# Antibody edits against the phosphocarrier protein HPr

The antibody Fv covered a surface of HPr from Eubacteriales made up of the first strand, an acidic loop and the helix that follows that loop. All structures and outcomes described here came from computation, and none was measured.

Target sequence: MISRTVTVNNNYGLHARPATFFIQKANSYKSSIWVDKDERRVNAKSLLGVLSLGIEKGMEITLIADGEDESVALDGLAALIETGFNE

Starting design: VH: QVQLVESGPEMRKPGESLKISCKTSGYTFKNYHIAWVRQLPGKGLQWMGIINLGESPARYHPSVQGHVTMSTDSSLTTAYLQWSSLKASDTGIYYCARLNTGKEKSNVLDSWGQGTLVTVSS VL: DIQLTQSPDSLAVSLGERATINCKSSQSLFYEPLNKNYLAWYQHKSGQPPKLLFFWASIRASGVSDRFSGSGSGTDFTLTIDNLQAEDVALYYCQHYLGSPKNFGQGTKLEIK

Computed backbone of the complex, before any changes:
Amino acid sequence: MISRTVTVNNNYGLHARPATFFIQKANSYKSSIWVDKDERRVNAKSLLGVLSLGIEKGMEITLIADGEDESVALDGLAALIETGFNE
Amino acid sequence: QVQLVESGPEMRKPGESLKISCKTSGYTFKNYHIAWVRQLPGKGLQWMGIINLGESPARYHPSVQGHVTMSTDSSLTTAYLQWSSLKASDTGIYYCARLNTGKEKSNVLDSWGQGTLVTVSS
Amino acid sequence: DIQLTQSPDSLAVSLGERATINCKSSQSLFYEPLNKNYLAWYQHKSGQPPKLLFFWASIRASGVSDRFSGSGSGTDFTLTIDNLQAEDVALYYCQHYLGSPKNFGQGTKLEIK
């Protein structure tokens, strides 16, 4: 189990299409994946879970992964966030 | 300067308990993970597991699961490895190492302790 | 679990010559979307802690001589030491860090011939 903190910088945060892209990417990995915000931890593969965190532009979140591809999962999701979800 | 300083050599008999330490300095303790790596006599380096300093439980290699316990003390910036009941086969050198969580060196062991020799014999 | 097999288990090379150490992974360590291989190399000299040599298969760590090079992709990786020096006598390990557990190869002992 490893973690990495990232800042969300896209205009919509983790809402609407960015949230959909995020959970689709998260679901492509074999590892269990979580998003932690302000001591709340939700399943990164759940759209409702991710939306419940209310993640806006400028907020810092922690990605957590545990499994056989955990490092790949964190790196892939962090890259998606850093590129502004390619859209 | 980043430093990991492990506790000194230990001699024990089978069945005894032991707790060794890895004192860290020169970086922000909670921003990295600590891995434990051992070298048994005549063997290579063996991954033992990792402890996440963000209050997540330790993840153990199957070969040591249930035999060792990893813990931390954030106020002392120290990681610990402990046995409740040592075996002669635990004789070896135990390294702590810092696991990087940043983008550029993600998940590599970039700083190591000097190693703790643990000798378990009758 | 991903297993790493190094070859040879030991080798002896004359001073000034080239040493070559291979590491084979039981599954690909390459992540195409980021173009990265999740492999590291370590040097372990007698009486010292292990030292990181390379990460991402080919990226040299700080303080590592340019006589060392890392190469390979997917399942096959190579550590090369040119112009071998006496201080290069050590055990060398590859390690994957794609996921858990982050297993090491069995190690390769390098000696002067």
């Amino acid at each position: 189990m490893i973690s990495r903190t990232v800042t969300v910088n896209n205009n919509y945060g983790l809402h609407a299409r960015p949230a959909t892209f995020f959970i689709q990417k998260a679901n492509s990995y074999k590892s269990s994946i979580w998003v932690d915000k302000d001591e709340r931890r939700v399943n990164a593969k759940s759209l409702l879970g991710v939306l419940s965190l209310g993640i806006e532009k400028g907020m810092e979140i922690t990605l957590i992964a545990d499994g056989e591809d955990e490092s790949v999962a964190l790196d892939g999701l962090a890259a998606l966030i850093e590129t502004g979800f390619n859209e | 300067q980043v430093q990991l300083v492990e506790s000194g050599p230990e001699m024990r008999k089978p069945g005894e308990s032991l707790k060794i330490s890895c004192k860290t300095s020169g970086y922000t303790f909670k921003n990295y993970h600590i891995a434990w790596v051992r070298q048994l006599p005549g063997k290579g380096l063996q991954w033992m597991g990792i402890i996440n300093l963000g209050e997540s439980p330790a993840r153990y290699h199957p070969s040591v699961q249930g035999h060792v316990t990893m813990s931390t003390d954030s106020s002392l910036t120290t990681a610990y490895l402990q046995w409740s009941s040592l075996k002669a086969s635990d004789t070896g050198i135990y390294y702590c190492a810092r696991l990087n969580t940043g983008k550029e060196k993600s998940n590599v062991l970039d700083s190591w302790g000097q190693g703790t020799l643990v000798t378990v014999s009758s | 679990d991903i297993q790493l097999t190094q070859s040879p288990d030991s080798l002896a090379v004359s001073l000034g010559e080239r040493a070559t150490i291979n590491c084979k992974s039981s599954q690909s360590l390459f992540y195409e979307p980021l173009n990265k291989n999740y492999l590291a190399w370590y040097q372990h000299k007698s009486g010292q802690p292990p030292k990181l040599l390379f990460f991402w298969a080919s990226i040299r760590a700080s303080g590592v001589s340019d006589r060392f090079s890392g190469s390979g992709s997917g399942t096959d990786f190579t550590l090369t030491i040119d112009n071998l020096q006496a201080e290069d006598v050590a055990l060398y390990y590859c390690q994957h860090y794609l996921g858990s557990p982050k297993n090491f190869g069995q190690g390769t002992k390098l000696e002067i011939k």

H: and L: mark the binder's heavy and light chains, each numbered sequentially, and unprefixed residues belong to the target. Each mutant was built on, and compared with, the best design so far, called the reference.

## H:P57→G/L:K102→R

With H:P57→G/L:K102→R, the binder was predicted to bind more readily and became the reference. In CDR-L3, arginine kept lysine's salt bridge to E70, packed against that residue and added a hydrogen bond to S71, plausibly through its broader guanidinium group. The L:G99 backbone also bonded to E68. Position H:57 only grazed M1 before and after, but neither edit was tested alone.

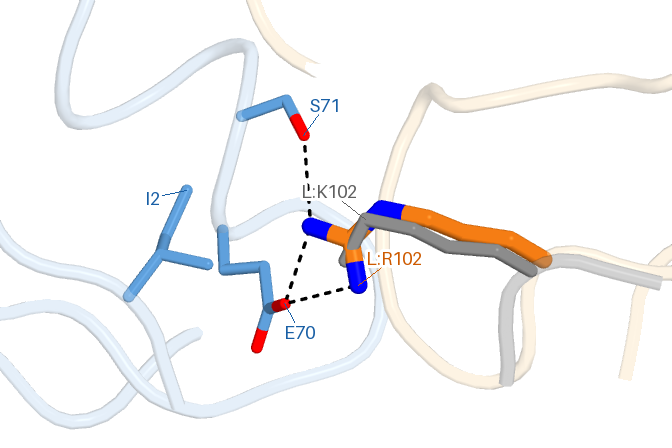
L:K102→R near I2, E70 and S71, with the old side chain gray, the new one orange and target residues blue. In every panel, a dashed line is a polar contact in that particular model; the text follows the consensus of the predictions, so the two can differ.

## L:Y38→R

Given L:Y38→R, the mutant was expected to fall far short of the reference. The CDR-L1 tyrosine had lain against S71, V72 and D75 and hydrogen-bonded to D75. Arginine yielded no reliable pose, suggesting that a complementary charge could not replace the ring's fit against the helix.

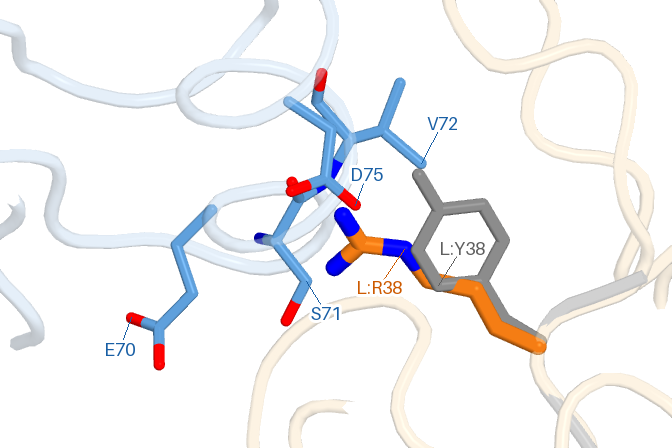
L:Y38→R near S71, V72 and D75, with the mutant laid onto the earlier pose.

## H:R59→H/H:T101→S

The modelled interface for H:R59→H/H:T101→S was far worse than the reference's. In CDR-H2, histidine still touched M1 but lost arginine's packing and salt bridge with D66, probably being too short and mostly uncharged. In CDR-H3, serine lost threonine's faint contact with S3 and R4. Either edit could have contributed.

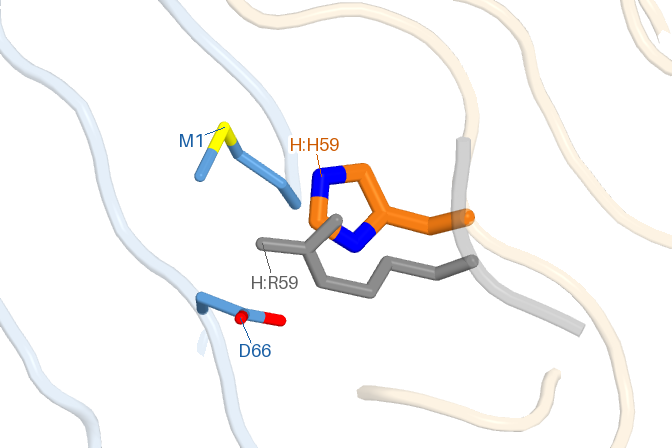
H:R59→H near M1 and D66.

## H:R59→V

Carrying H:R59→V alone, the binder was predicted to bind far less readily. The model could not place it with confidence. Valine has neither the reach nor the charge to pair with D66, which supported a central role for the arginine.

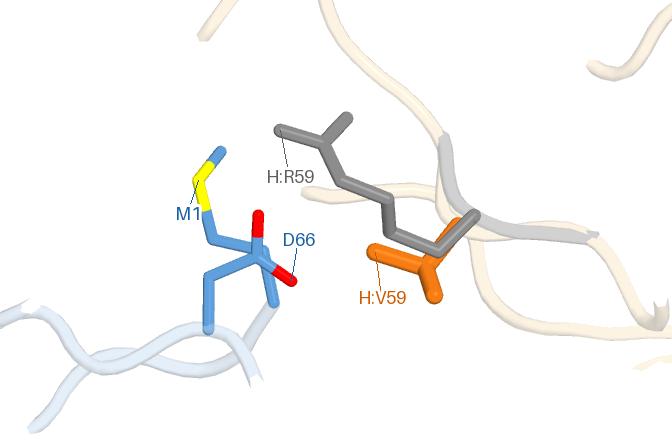
H:R59→V near M1 and D66, with the mutant laid onto the earlier pose.

## H:Y32→I/H:N107→F

The H:Y32→I/H:N107→F mutant was expected to surpass the reference, and replaced it. In CDR-H3, phenylalanine traded asparagine's hydrogen bond to S71 for packing across I2, R4, S71, L74 and D75, spanning strand and helix. Position H:32 made no lasting contact either way, though an indirect effect remained possible.

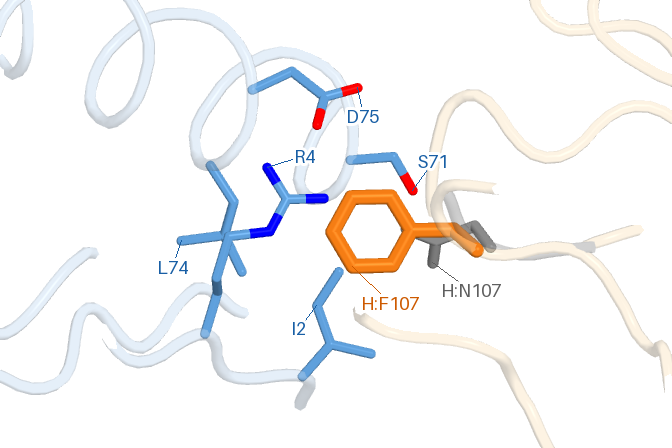
H:N107→F among I2, R4, S71, L74 and D75.

## H:H33→F

The computed interface for H:H33→F was far poorer than the reference's. The CDR-H1 histidine had rested on I2 and S3 and hydrogen-bonded to the S3 backbone. Phenylalanine cannot make that bond, which may explain why the binder adopted another pose, with the ring against M1, W34 and R41.

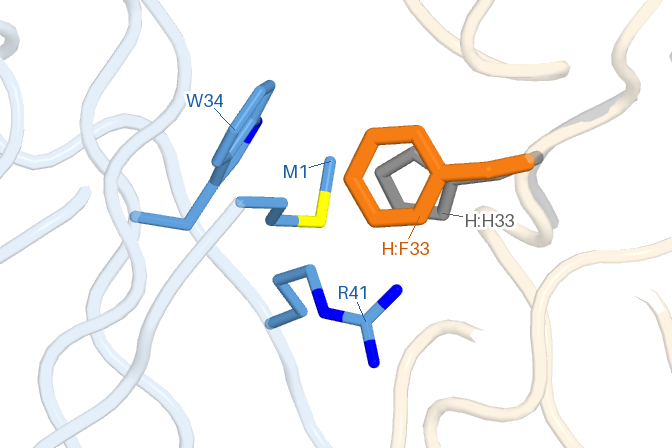
H:H33→F near M1, W34 and R41, with the old binder laid onto the new pose.

## L:G99→L

With L:G99→L, predicted binding stayed about the same, and the reference stood. The CDR-L3 glycine had skimmed G67 through S71, whereas leucine packed on D69. H:R59 gained a salt bridge to E70, but L:Y31 and L:Y38 lost some packing, so gains and losses may have cancelled.

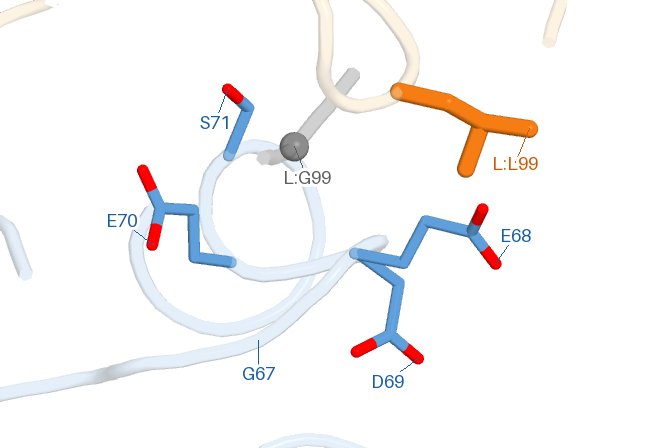
L:G99→L beside target residues G67 through S71.

## H:F107→T

Given H:F107→T, the mutant was expected to outdo the reference, and it was carried forward. Threonine gave up the ring's broad packing and restored a hydrogen bond to S71. H:T101 now bonded to the S3 backbone instead of R4, and the L:L98 backbone gained bonds to E70 and S71. A small polar residue apparently let the neighboring loops seat better.

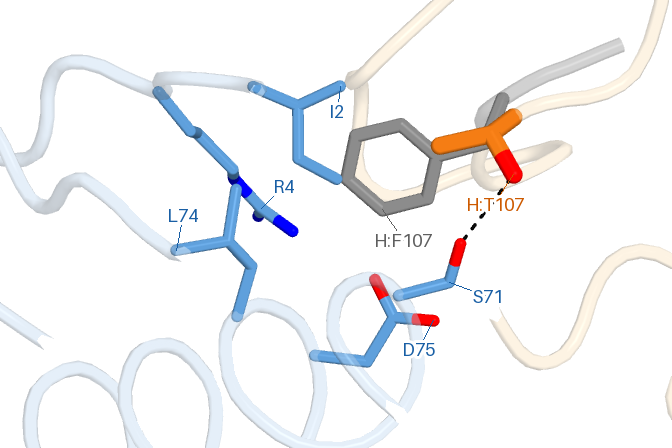
H:F107→T among I2, R4, S71, L74 and D75.

## H:K103→Q/L:S100→R

The modelled interface for H:K103→Q/L:S100→R roughly matched the reference's, and the edits were not kept. In CDR-H3, glutamine replaced the E82 salt bridge with a hydrogen bond and packing on R4 and E82. In CDR-L3, serine had bonded to G67 and E70, while arginine kept a bond to G67 and formed salt bridges with D66 and E70. L:L98 lost backbone bonds, perhaps offsetting that gain.

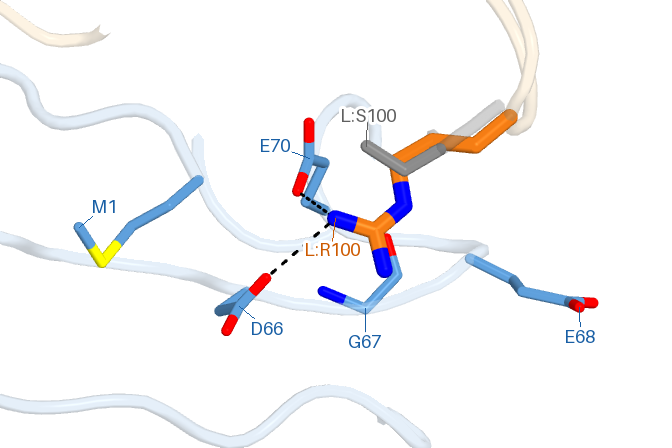
L:S100→R near D66, G67, E68 and E70.

## H:I50→R/L:L98→Q

With H:I50→R/L:L98→Q, the binder was predicted to bind much as before, leaving the reference unchanged. The CDR-H2 isoleucine had only brushed I2, whereas arginine packed on M1 and I2 and paired with D66 and E70. Glutamine, like leucine, packed on V72 and bonded through its backbone to E70 and S71, adding a bond to V72. H:N31 lost its bonds to S3 and T5, a possible counterweight.

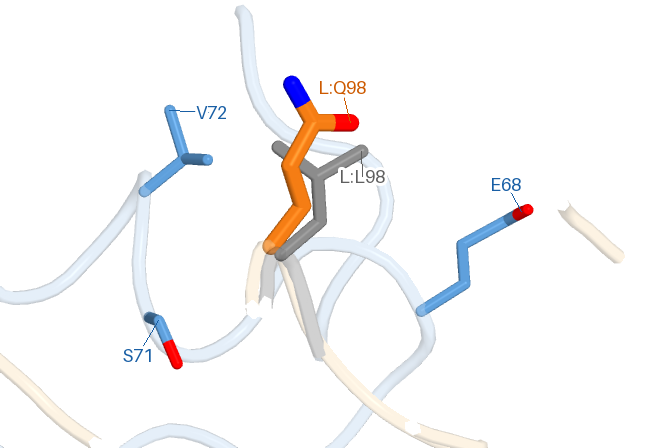
L:L98→Q near E68, S71 and V72.

## H:T101→Q/H:K103→Q

The H:T101→Q/H:K103→Q mutant was expected to trail the reference by a wide margin. H:Q101 lost threonine's packing on I2 and bond to the S3 backbone. H:Q103 left E82 for R4 and V6, and H:N31 and H:N52 lost their bonds to the strand. Since H:Q103 had been tolerated in another pairing, H:Q101 was the likelier cause.

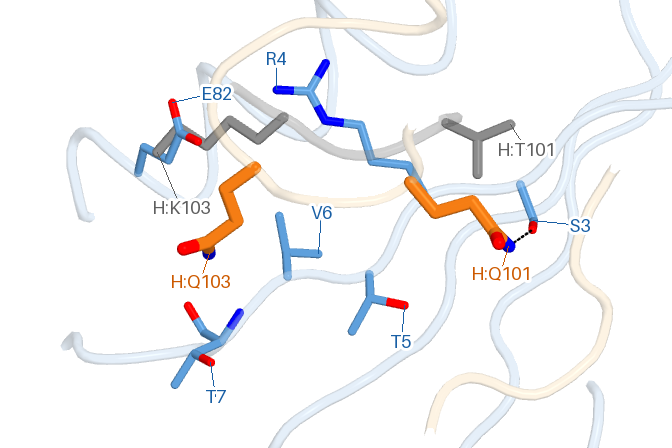
H:T101→Q/H:K103→Q near S3, R4, T5, V6 and E82, with the old binder laid onto the new pose.

## H:N31→H/H:H33→K

The computed interface for H:N31→H/H:H33→K was much worse than the reference's. In CDR-H1, H:H31 lost asparagine's bonds to S3 and T5. H:K33 kept contact with I2 and the S3 backbone bond but no longer packed on S3. H:N52, H:T101 and H:T107 also lost hydrogen bonds, suggesting that these polar contacts depended on one another.

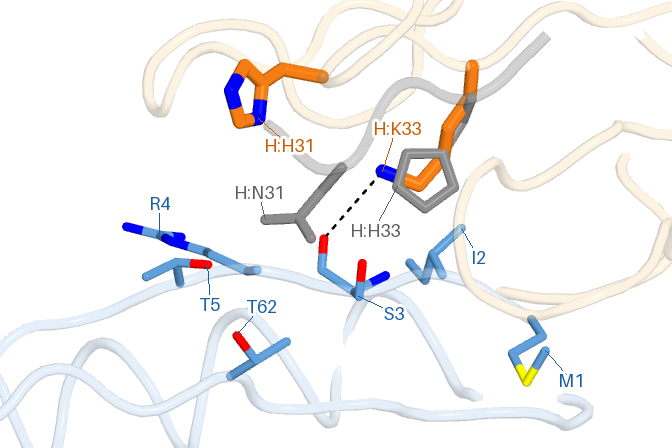
H:N31→H/H:H33→K near I2, S3, R4 and T5.

## H:H33→F/H:S106→R

Carrying H:H33→F/H:S106→R, the binder was predicted to bind far less readily. Phenylalanine again left I2 and S3 in a different pose, meeting M1, W34, R41 and I64. In CDR-H3, arginine lost serine's bond to D75 and found no stable partner. H:H33→F had caused a large drop alone, so the arginine's share was unclear.

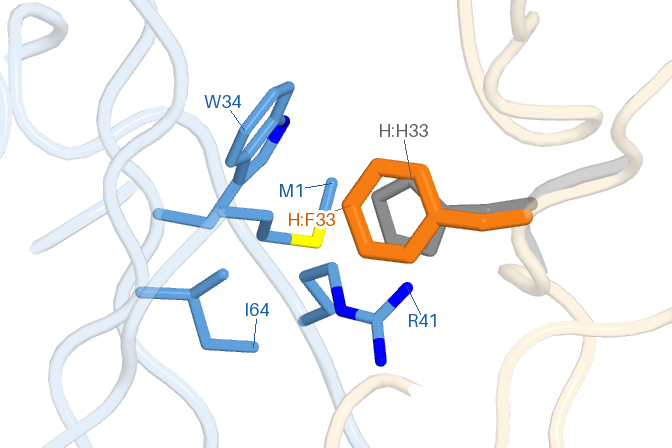
H:H33→F near M1, W34, R41 and I64, with the old binder laid onto the new pose.

## H:N52→Y/H:S106→R

Given H:N52→Y/H:S106→R, the mutant was expected to fall well below the reference. In CDR-H2, tyrosine kept asparagine's bond to S3 and added packing there. H:R106 again lost the D75 bond, while H:K105 came close to the like-charged R4 and H:T101 lost its bond to S3. A disturbed CDR-H3 was plausible, although the tyrosine could also have contributed.

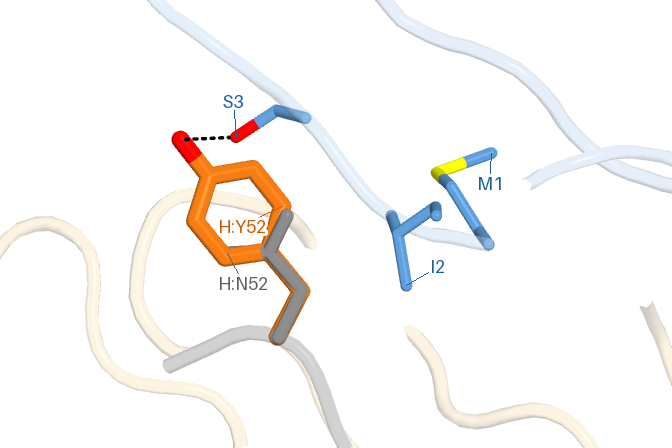
H:N52→Y near M1, I2 and S3.

## L:Y97→F/L:L98→E

The predicted interface for L:Y97→F/L:L98→E was about equal to the reference's, so neither edit was adopted. L:F97 kept the backbone bond to S71, and L:E98 retained backbone pairing with E70 and S71 and packing on V72. This part of CDR-L3 seemed to work mainly through its backbone, tolerating even a negative charge near the acidic loop.

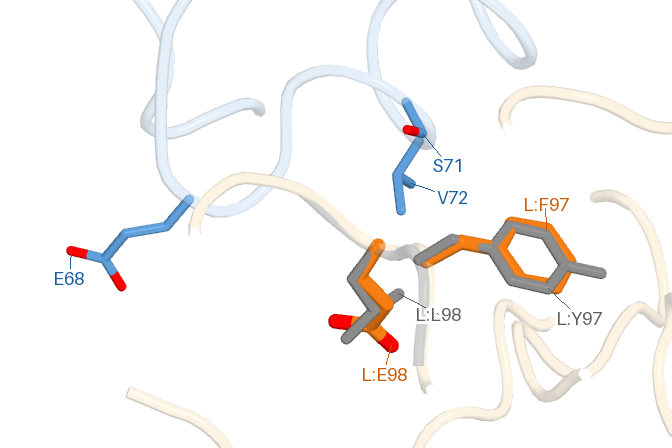
L:Y97→F/L:L98→E near E68, S71 and V72.

## L:Y31→N/L:R102→K

With L:Y31→N/L:R102→K, predicted binding weakened sharply. In CDR-L1, asparagine still touched V72 but lost tyrosine's packing and hydrogen bond with Y29. Lysine kept only the E70 salt bridge, and L:L98 and L:G99 lost backbone bonds. Both edits removed contacts, so their effects could not be separated.

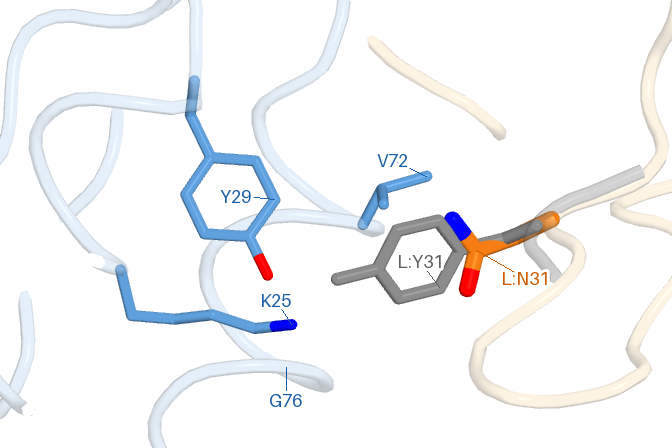
L:Y31→N near K25, Y29, V72 and G76.

## L:P33→R/L:R102→V

The L:P33→R/L:R102→V mutant was expected to bind much more weakly than the reference. The CDR-L1 proline had grazed K25, and arginine bonded to S28 but put a positive charge beside that lysine. Valine lost the contacts with E70 and S71. L:L98 and L:G99 lost the same backbone bonds as with lysine, hinting that L:R102 helped hold CDR-L3 in place.

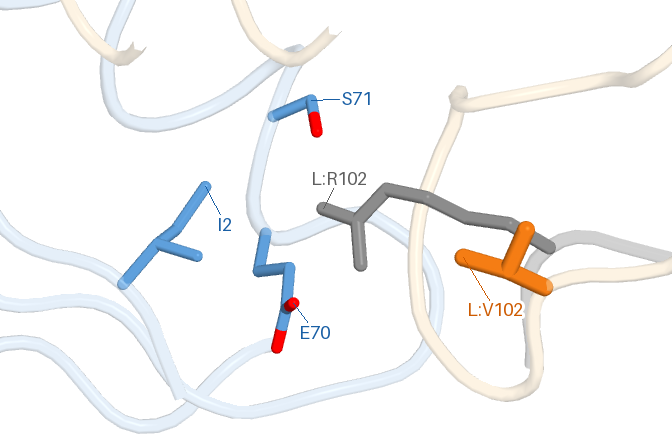
L:R102→V near I2, E70 and S71.

## H:G102→D/L:G99→D

The modelled interface for H:G102→D/L:G99→D was worse than the reference's. In CDR-H3, H:D102 only grazed R4, as glycine had. L:D99 lost the backbone bond to E68, and H:T107 its bond to S71. Repulsion from the acidic loop may have contributed, given that leucine had been tolerated at L:99, but neither aspartate was tested alone.

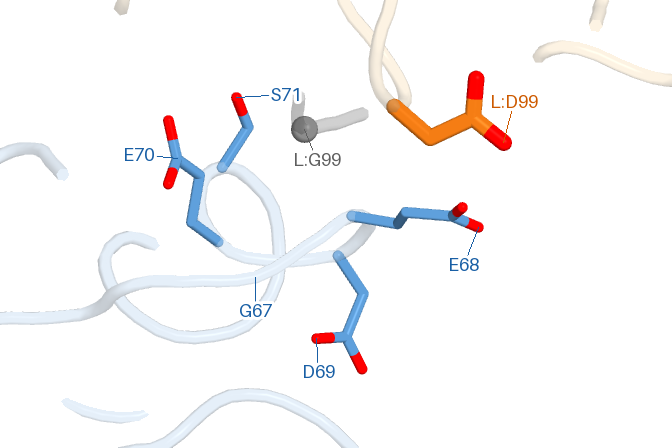
L:G99→D beside target residues G67 through S71.

## The best design and what HPr wanted

The best design came from the H:F107→T mutant and differed from the start by H:Y32→I/H:P57→G/H:N107→T/L:K102→R. It was predicted to bind far better than the start, with a confidently modelled interface.

Final design: VH: QVQLVESGPEMRKPGESLKISCKTSGYTFKNIHIAWVRQLPGKGLQWMGIINLGESGARYHPSVQGHVTMSTDSSLTTAYLQWSSLKASDTGIYYCARLNTGKEKSTVLDSWGQGTLVTVSS VL: DIQLTQSPDSLAVSLGERATINCKSSQSLFYEPLNKNYLAWYQHKSGQPPKLLFFWASIRASGVSDRFSGSGSGTDFTLTIDNLQAEDVALYYCQHYLGSPRNFGQGTKLEIK

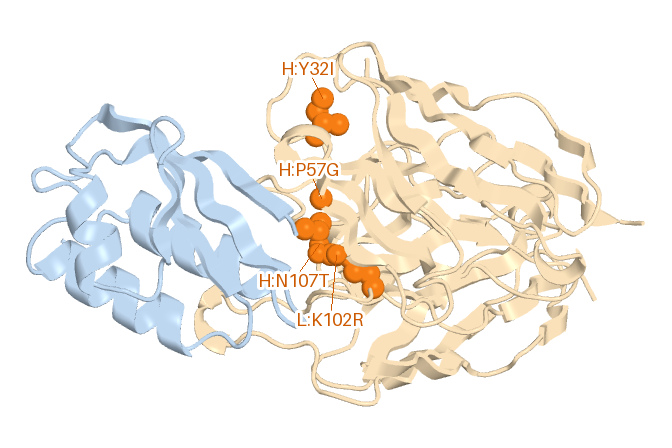
The final complex, with the target pale blue, the binder pale orange and side chains that differ from the start as orange spheres.

Along the first strand, the predictions favored compact hydrogen-bonding side chains around S3: histidine at H:33 and, on less direct evidence, H:N31, H:N52 and H:T101. At the acidic loop, they favored arginine at H:59 for D66 and, judging from paired edits, at L:102 for E70 and S71. Additional arginines at H:50 or L:100 brought no net gain in the pairs tested.

Against the helix, the predictions favored tyrosine at L:38 and threonine over phenylalanine at H:107, with L:Y31 reaching Y29 and H:S106 bonding to D75. L:97 through L:99 worked largely through their backbones and accepted several side chains.

The clearest edits to avoid were H:H33→F, H:R59→V and L:Y38→R, each predicted to be very costly alone. H:S106→R, L:P33→R, L:G99→D and replacements of H:T101 or L:R102 were suspect, but appeared only in pairs. Overall, the predictions favored preserving the hydrogen bonds around S3 and S71 over adding bulk or charge.